Target, a ribbon-helix-helix CopG domain-containing protein from a Thermoprotei archaeon: MRGPMSGGRSGWLRVNLPAPITQTIDRLKKERGEPRWRVIARALLTYAAIQDDLDRRLYYVNKLLTGWTYVKVYISLRGQKRVTDEEVNHQIKRFKKTLMQIQDRLHIRTIHLIPLLDSLAKGANGRKIAEINDEIREIIKALLVAEVGGES

Starting binder: DEYFRVRIDISNSRKKDEKEIRKLAESLLKKTGGEYEIRVFRDAFGDFILFIQYKSKDKRPFVLAAIKLFLN

Here is the predicted structure of the unmutated complex.
Amino acid sequence: MRGPMSGGRSGWLRVNLPAPITQTIDRLKKERGEPRWRVIARALLTYAAIQDDLDRRLYYVNKLLTGWTYVKVYISLRGQKRVTDEEVNHQIKRFKKTLMQIQDRLHIRTIHLIPLLDSLAKGANGRKIAEINDEIREIIKALLVAEVGGES
Amino acid sequence: DEYFRVRIDISNSRKKDEKEIRKLAESLLKKTGGEYEIRVFRDAFGDFILFIQYKSKDKRPFVLAAIKLFLN
């Protein structure tokens, strides 16, 4: 790192690192045949990418849980005649969008839920709800697997 | 400095007693160190629906707690 530059250019950073950290940097330096700054840069960029991926996955977990809950709530309200079939279908359509986003962006299979949701829209029952609950549990498990290699 | 408010609407199909679901939710949410409010009702299919309002500097622990509520 060189120079006190702004606007995204290089700059000086001075830190006092504990010995175990310095030893790890030097071990990786020898192992990879790289200068210290490249070891540090690789570690920081990797850490940042892992944190960004975790945030992205948790964002979709939240959308998944909230979207499914709204579908269930609206189906219950339809049974109470407090919302219409059209309002239920709207919530199901929104949830399908979330499922397709997860599949397209995170490469986790969700397309198999579409027929189940279509069946649910026509006539809800506890068995269909339980089946969808189980599938959503599997999707959440897949979303929580922190495998960077699965990123496209 | 500033807290944010996060709402996660979740459901739990594995508990049959409102006291049990509240106890589980309280135990998980207390660990996050945030402020929270839990409303519980039962849907037409016997599942509990939890509406949770949460105030914390970091929403990650809250989302993780919500996952545990859904999975248990």

All structures and binding changes here are predicted and scored by computer, not measured in the lab.

## Trial 1

The starting binder is the first reference. Its F45 lies against target I75, A124 to G126 and I129, D47 bonds with target K72 and N133, and A66 grazes target L65. What do F45I, D47W and A66W do?

Prediction: Binding is weaker, and the variant cannot be placed reliably. Losing an aromatic ring, losing a salt bridge or crowding position 66 could each contribute.

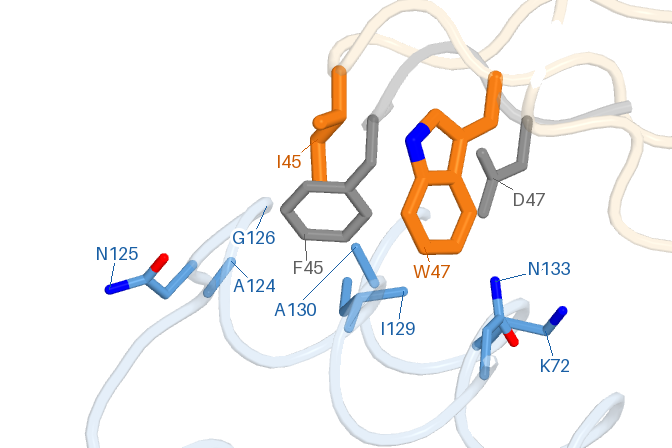
D47W and F45I near target K72, I129 and N133, with old side chains gray, new ones orange and target residues blue. Dashes in these pictures mark polar contacts in a single prediction; the text goes by what most predictions agree on, which may be fewer bonds.

## Trial 2

On the binder's first strand, D9 touches target T69 and Y70, while L71 on its second helix meets target R137. How do D9A and L71F fare?

Prediction: Binding is much stronger, and this becomes the reference. A9 keeps its backbone hydrogen bond to target T69 and adds bonds to T66, and F71 extends to target I140 and K141. Binder R7, I8 and F51 gain contacts with target N62, L65 and Y70, respectively. Alanine probably lets the strand settle closer while the ring covers more nonpolar surface, though their shares cannot be separated.

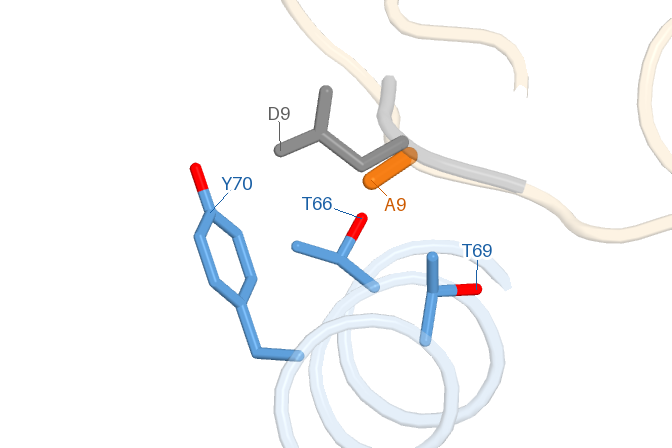
D9A with target T66, T69 and Y70.

## Trial 3

Binder A66 brushes target L65, and F70 sits among target L65, W68, I136, R137 and I140. What follows from A66P and F70A?

Prediction: The complex is greatly destabilized, with no dependable binding mode. Proline may distort the helix, and alanine would leave a largely hydrophobic pocket unfilled.

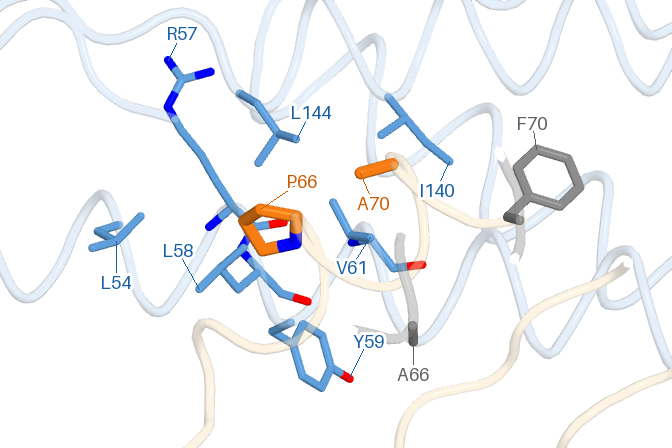
F70A and A66P, overlaid on the earlier pose, with target L58, V61 and I140.

## Trial 4

Binder loop residue A44 touches target S76. On the helix, V63 meets target L58 and V61, and I67 meets target V61, I140 and L144. What about A44S, V63I and I67V?

Prediction: The trio is expected to enhance affinity and is carried forward. S44 adds a side-chain hydrogen bond to target S76, I63 also reaches target N62, and V67 gives up target V61. The new bond may help, as may shifting bulk between neighboring helical turns.

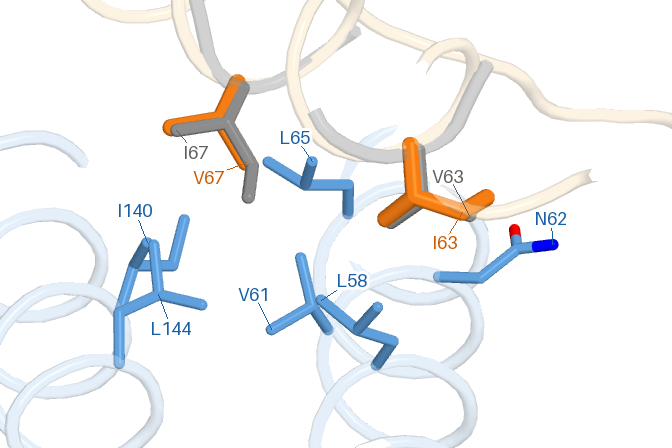
I67V and V63I with target L58, V61, I140 and L144.

## Trial 5

Binder I8 rests on target N62 and L65. R60 touches target L54 and L58 and bonds with Q51 and D55, while F71 covers target R137, I140 and K141. How do I8L, R60V and F71Y compare?

Prediction: They are far inferior by the score. L8 loses target L65, V60 retains only target L58, and Y71 hydrogen-bonds to the backbone of target R137 but leaves K141. The lost salt bridge to D55 is one plausible cost.

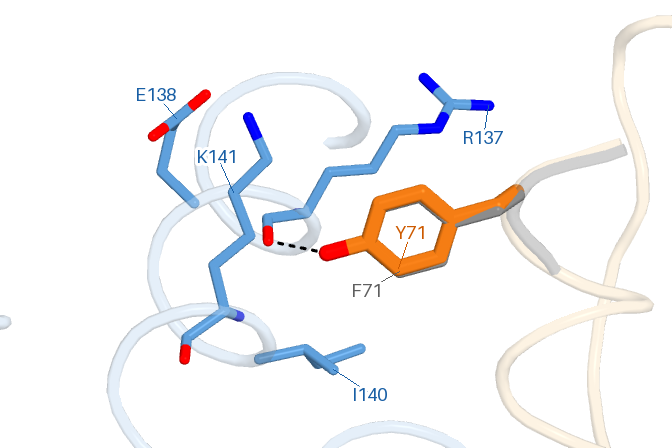
F71Y with target R137, I140 and K141.

## Trial 6

Binder I10 contacts target L65, F51 contacts target Y70, and F71 spans target R137, I140 and K141. What happens with I10Y, F51M and F71L?

Prediction: Binding weakens sharply. Y10 and M51 make no lasting contact, and L71 keeps only target R137. Binder R7 moves from target N62 to T69 and Y70, suggesting that the strand slips as nonpolar contacts disappear.

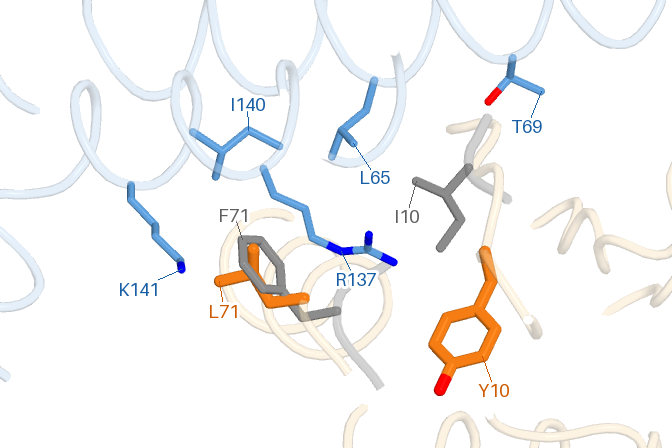
F71L and I10Y with target L65, R137 and I140.

## Trial 7

Binder L64 skims target L58 and L144, while F70 fills the pocket by target W68. What is the effect of L64F and F70L?

Prediction: Affinity is expected to fall steeply, and the binder's position becomes uncertain. Leucine is hydrophobic but may not fill the pocket as a flat ring does, although L64F could also contribute.

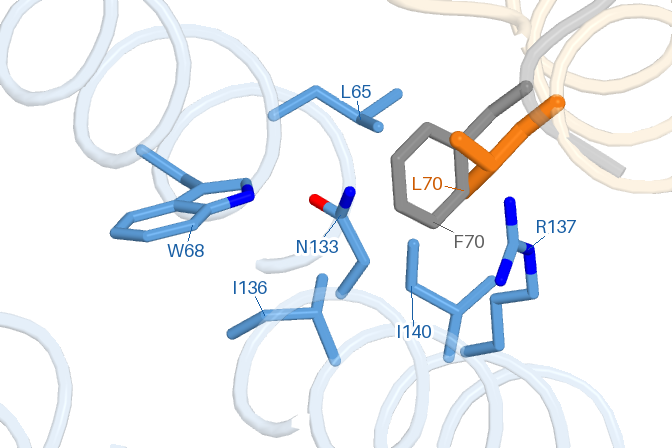
F70L with target L65, W68, I136 and I140.

## Trial 8

Binder I8 and F70 both touch target L65, with I8 also meeting N62. What do I8K and F70Y bring?

Prediction: Binding is far weaker, and no reliable arrangement emerges. A charge and a hydroxyl enter largely nonpolar surroundings, where either could be costly to bury.

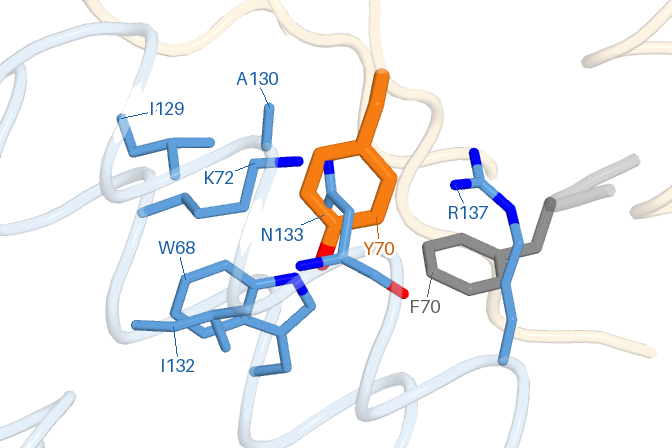
F70Y, overlaid on the earlier pose, with target W68, N133 and R137.

## Trial 9

Binder V40, on the second strand, has no persistent target contact, and L64 only skims target L58 and L144. How do V40I and L64Y perform?

Prediction: The pair stabilizes the complex and joins the reference. Y64 lies against target L58 and hydrogen-bonds to E147, while I40 remains out of contact. Tyrosine seems suited to a spot where nonpolar surface borders an acid, but an indirect effect of I40 remains possible.

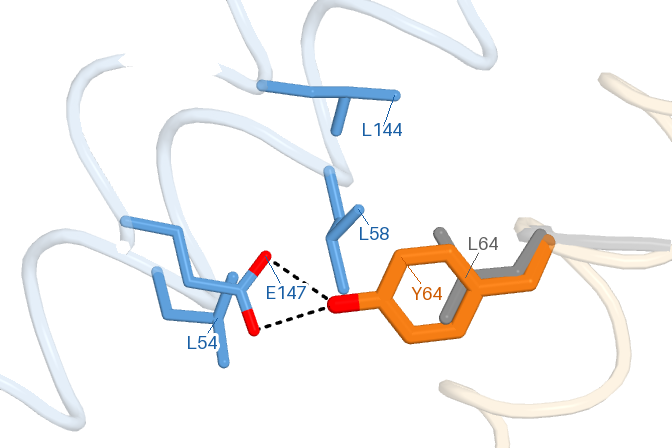
L64Y with target L58, L144 and E147.

## Trial 10

Binder A9 nestles against target T66, T69 and Y70, and F70 occupies its pocket, now also touching target N133. What comes of A9R and F70I?

Prediction: The variant is greatly inferior by the score and has no trustworthy placement. Arginine may be too long for the strand's close approach, and branched isoleucine may fit the pocket poorly.

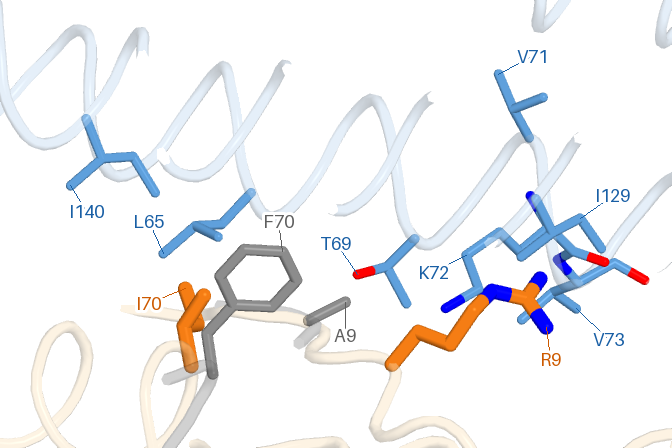
A9R and F70I, overlaid on the earlier pose, with target L65, T69 and I140.

## Trial 11

Binder Y64 touches target L58 and bonds to E147, while F70 is surrounded by target L65, W68, N133, I136, R137 and I140. What do Y64K and F70W change?

Prediction: Binding is weaker. K64 finds no regular partner, and W70 keeps only target L65, I136 and R137. Binder D47 also loses its salt bridge to target K72. The larger ring may seat less well, with the loss of tyrosine adding to the cost.

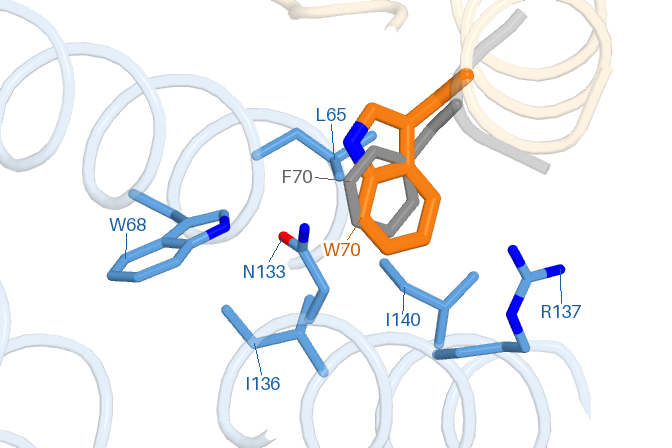
F70W with target L65, W68, I136 and R137.

## Trial 12

The backbone of binder R7 hydrogen-bonds to target N62, and I10 touches target L65. Where do R7T and I10M lead?

Prediction: They are expected to reduce affinity. The strand slides by two residues: T7 takes A9's place at target T66, T69 and Y70, binder R5 and V6 take over at target N62, and M10 loses contact. That site may prefer compact side chains, which would explain threonine moving in.

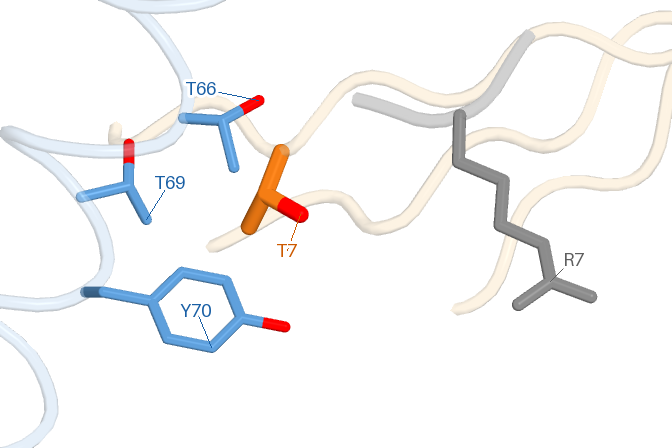
R7T with target T66, T69 and Y70, with the old binder overlaid on the new pose.

## Trial 13

Binder A9 makes backbone hydrogen bonds to target T66 and T69, and R60 bonds with target Q51 and D55. How do A9Q and R60S fare?

Prediction: The complex is strongly destabilized. Q9 keeps the bond to target T69 but leaves T66 and reaches K72, while S60 merely grazes target L58. Binder I8 loses target N62 and L65. A displaced strand and a missing salt bridge probably both matter.

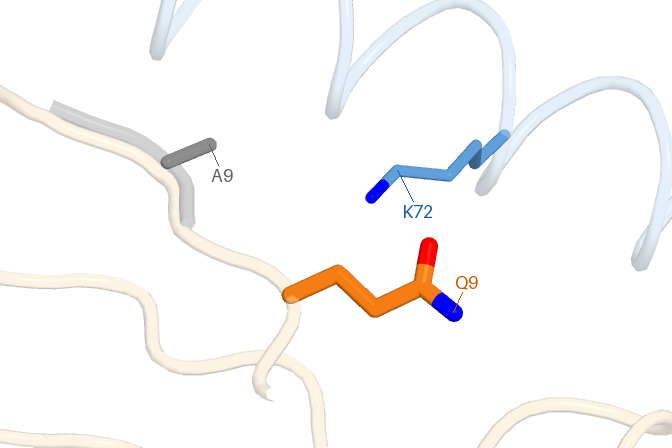
A9Q with target K72, with the old binder overlaid on the new pose.

## Trial 14

Binder A9 sits close to target T66 and T69, and D47 pairs with target K72. What happens with A9E and D47Y?

Prediction: Binding is much weaker. E9 takes over the salt bridge to target K72, and Y47 only brushes target A130. Binder R7 shifts to target T69 and Y70, and I10 loses target L65. The new charge pair apparently cannot make up for the strand's displacement.

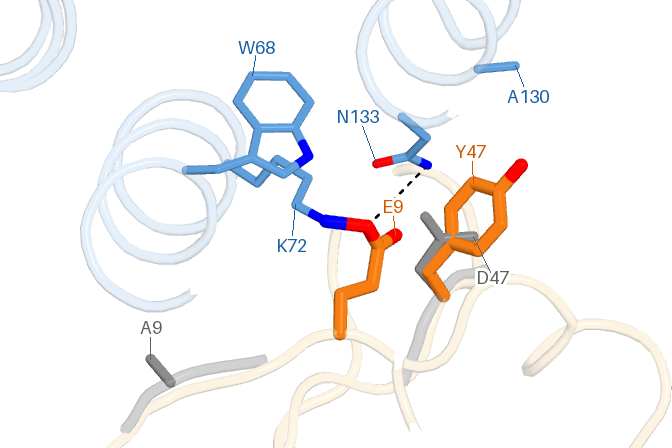
A9E and D47Y with target K72 and A130, with the old binder overlaid on the new pose.

## Trial 15

Binder V6 lightly touches target N62, S11 hydrogen-bonds to target K72, and F71 covers target R137, I140 and K141. What about V6P, S11V and F71L?

Prediction: A large drop in affinity is expected. P6 still only grazes target N62, V11 touches target K72 and N133 without a hydrogen bond, and L71 retains just target R137. Binder R7 and A9 lose their backbone bonds to target N62 and T66, perhaps because proline disturbs the strand.

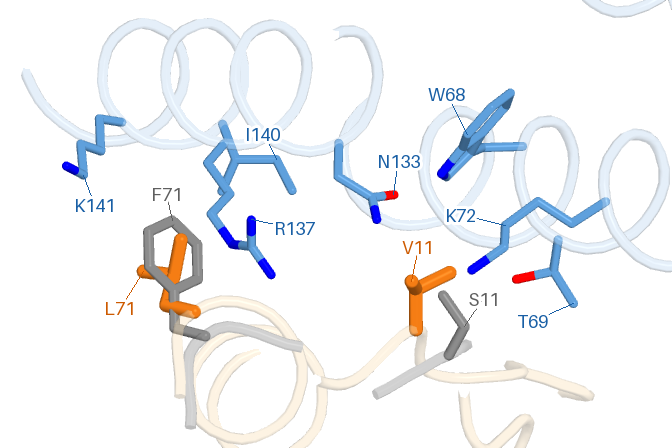
F71L and S11V with target K72, N133 and R137.

## Trial 16

Binder I8 meets target N62 and L65, D47 pairs with target K72, and F51 rests on target Y70. How do I8L, D47Y and F51Y compare?

Prediction: They weaken binding greatly. L8 keeps only target L65, Y47 trades the salt bridge for contact with target I129, and Y51 just grazes target V73. The strand's backbone bonds to target N62 and T66 disappear, so even conservative mutations may unsettle it.

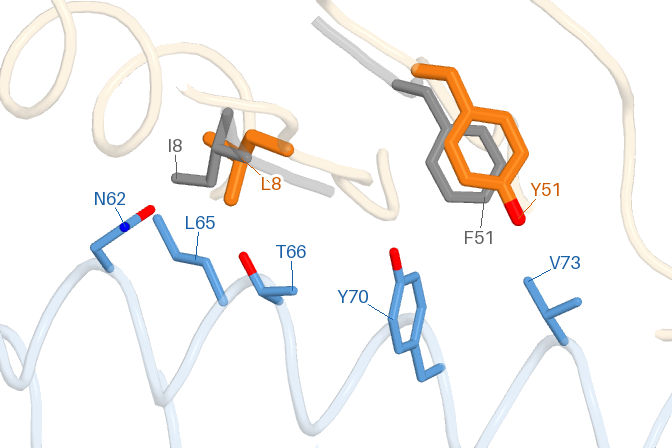
I8L and F51Y with target N62, L65, Y70 and V73.

## Trial 17

Binder I8, A66 and pocket residue F70 all border target L65, A66 only lightly. What follows from I8V, A66S and F70N?

Prediction: Binding is far weaker, and the complex cannot be modelled with confidence. Each mutation removes nonpolar surface, and asparagine in the hydrophobic pocket is the likeliest problem.

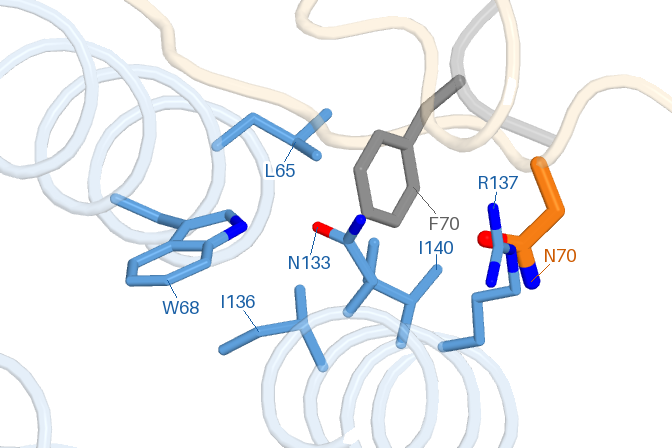
F70N, overlaid on the earlier pose, with target L65, W68 and I140.

## Trial 18

Binder D43 skims target K72 and S76, and F71 lies across target R137, I140 and K141. What is the effect of D43Y and F71D?

Prediction: The pair severely destabilizes the complex, leaving its geometry uncertain. Although target R137 and K141 are positive, position 71 seems to need a ring against their hydrocarbon stems and I140 more than an opposite charge. The role of Y43 is unclear.

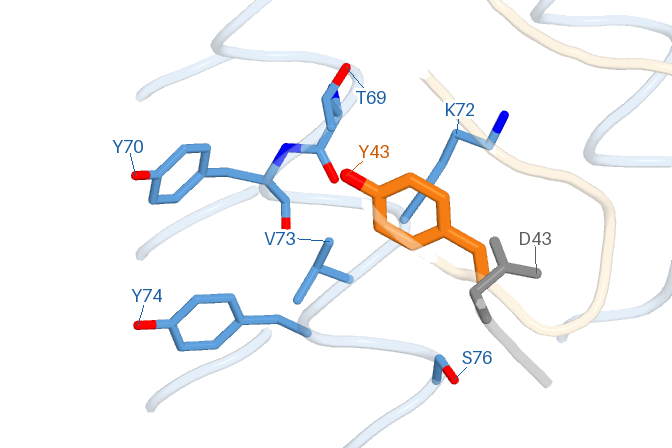
D43Y, overlaid on the earlier pose, with target K72, V73 and S76.

## Trial 19

Binder R14 sits near the like charge of target R137, D43 skims target K72 and S76, and F51 touches target Y70. What do R14W, D43L and F51L do?

Prediction: Binding is essentially unchanged, so the reference stays. L43 lies against target K72, V73 and S76, and binder S11 gains bonds to target T69, but W14 and L51 make no sustained contact. Binder F45 and F70 also shed some contacts, so gains and losses may cancel.

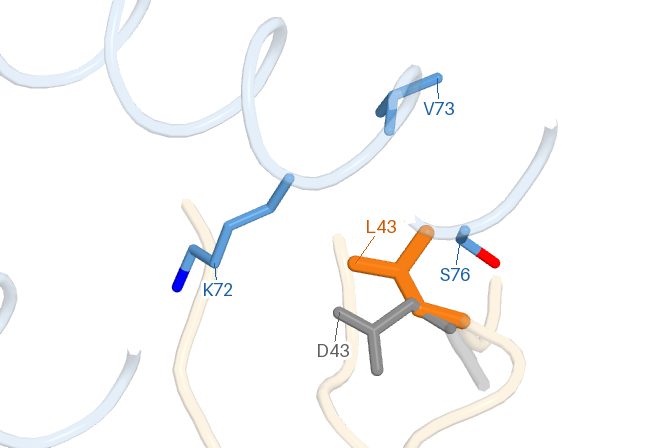
D43L with target K72, V73 and S76.

## The resulting design

The best design comes from trial 9 and carries D9A, V40I, A44S, V63I, L64Y, I67V and L71F. Its interface is modelled with confidence, and its predicted binding is far stronger than that of the starting binder.

Final sequence: DEYFRVRIAISNSRKKDEKEIRKLAESLLKKTGGEYEIRIFRDSFGDFILFIQYKSKDKRPFIYAAVKLFFN

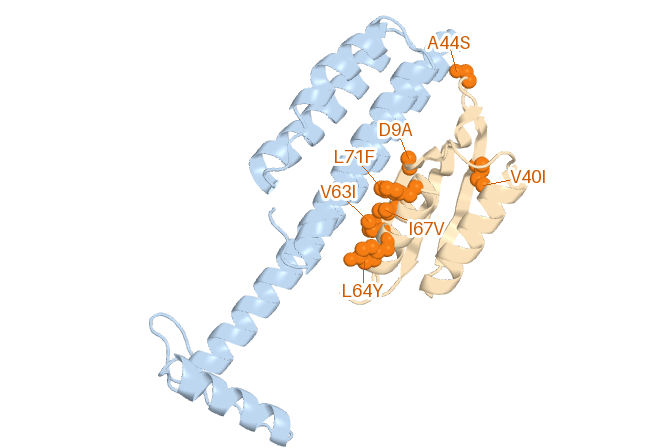
The whole final complex, with the target pale blue, the binder pale orange and side chains that differ from the start as orange spheres.

## What the predictions favor

Every trial combines mutations, so individual preferences are inferences. On the binder's helix, the predictions favor F70 in the pocket formed by target L65, W68, I136, R137 and I140, with F71 beside it over target R137, I140 and K141. Every variant replacing either phenylalanine is inferior by the score. I63 and V67 supply branched nonpolar side chains, Y64 joins target L58 to E147, and R60 bonds with target Q51 and D55.

On the first strand, the predictions favor a small residue at position 9, allowing backbone bonds to target T66 and T69, flanked by I8 and I10 against target L65. Further out, they retain F45 near target I75 and I129, D47 paired with target K72, and S44 bonded to target S76. Binder positions 14, 43 and 51 appear more tolerant, at least when changed together.

The predictions argue against long or charged side chains at position 9, polar or differently shaped replacements at 70 and 71, loss of the salt bridges at 47 and 60, and mutations that shift the first strand along the target.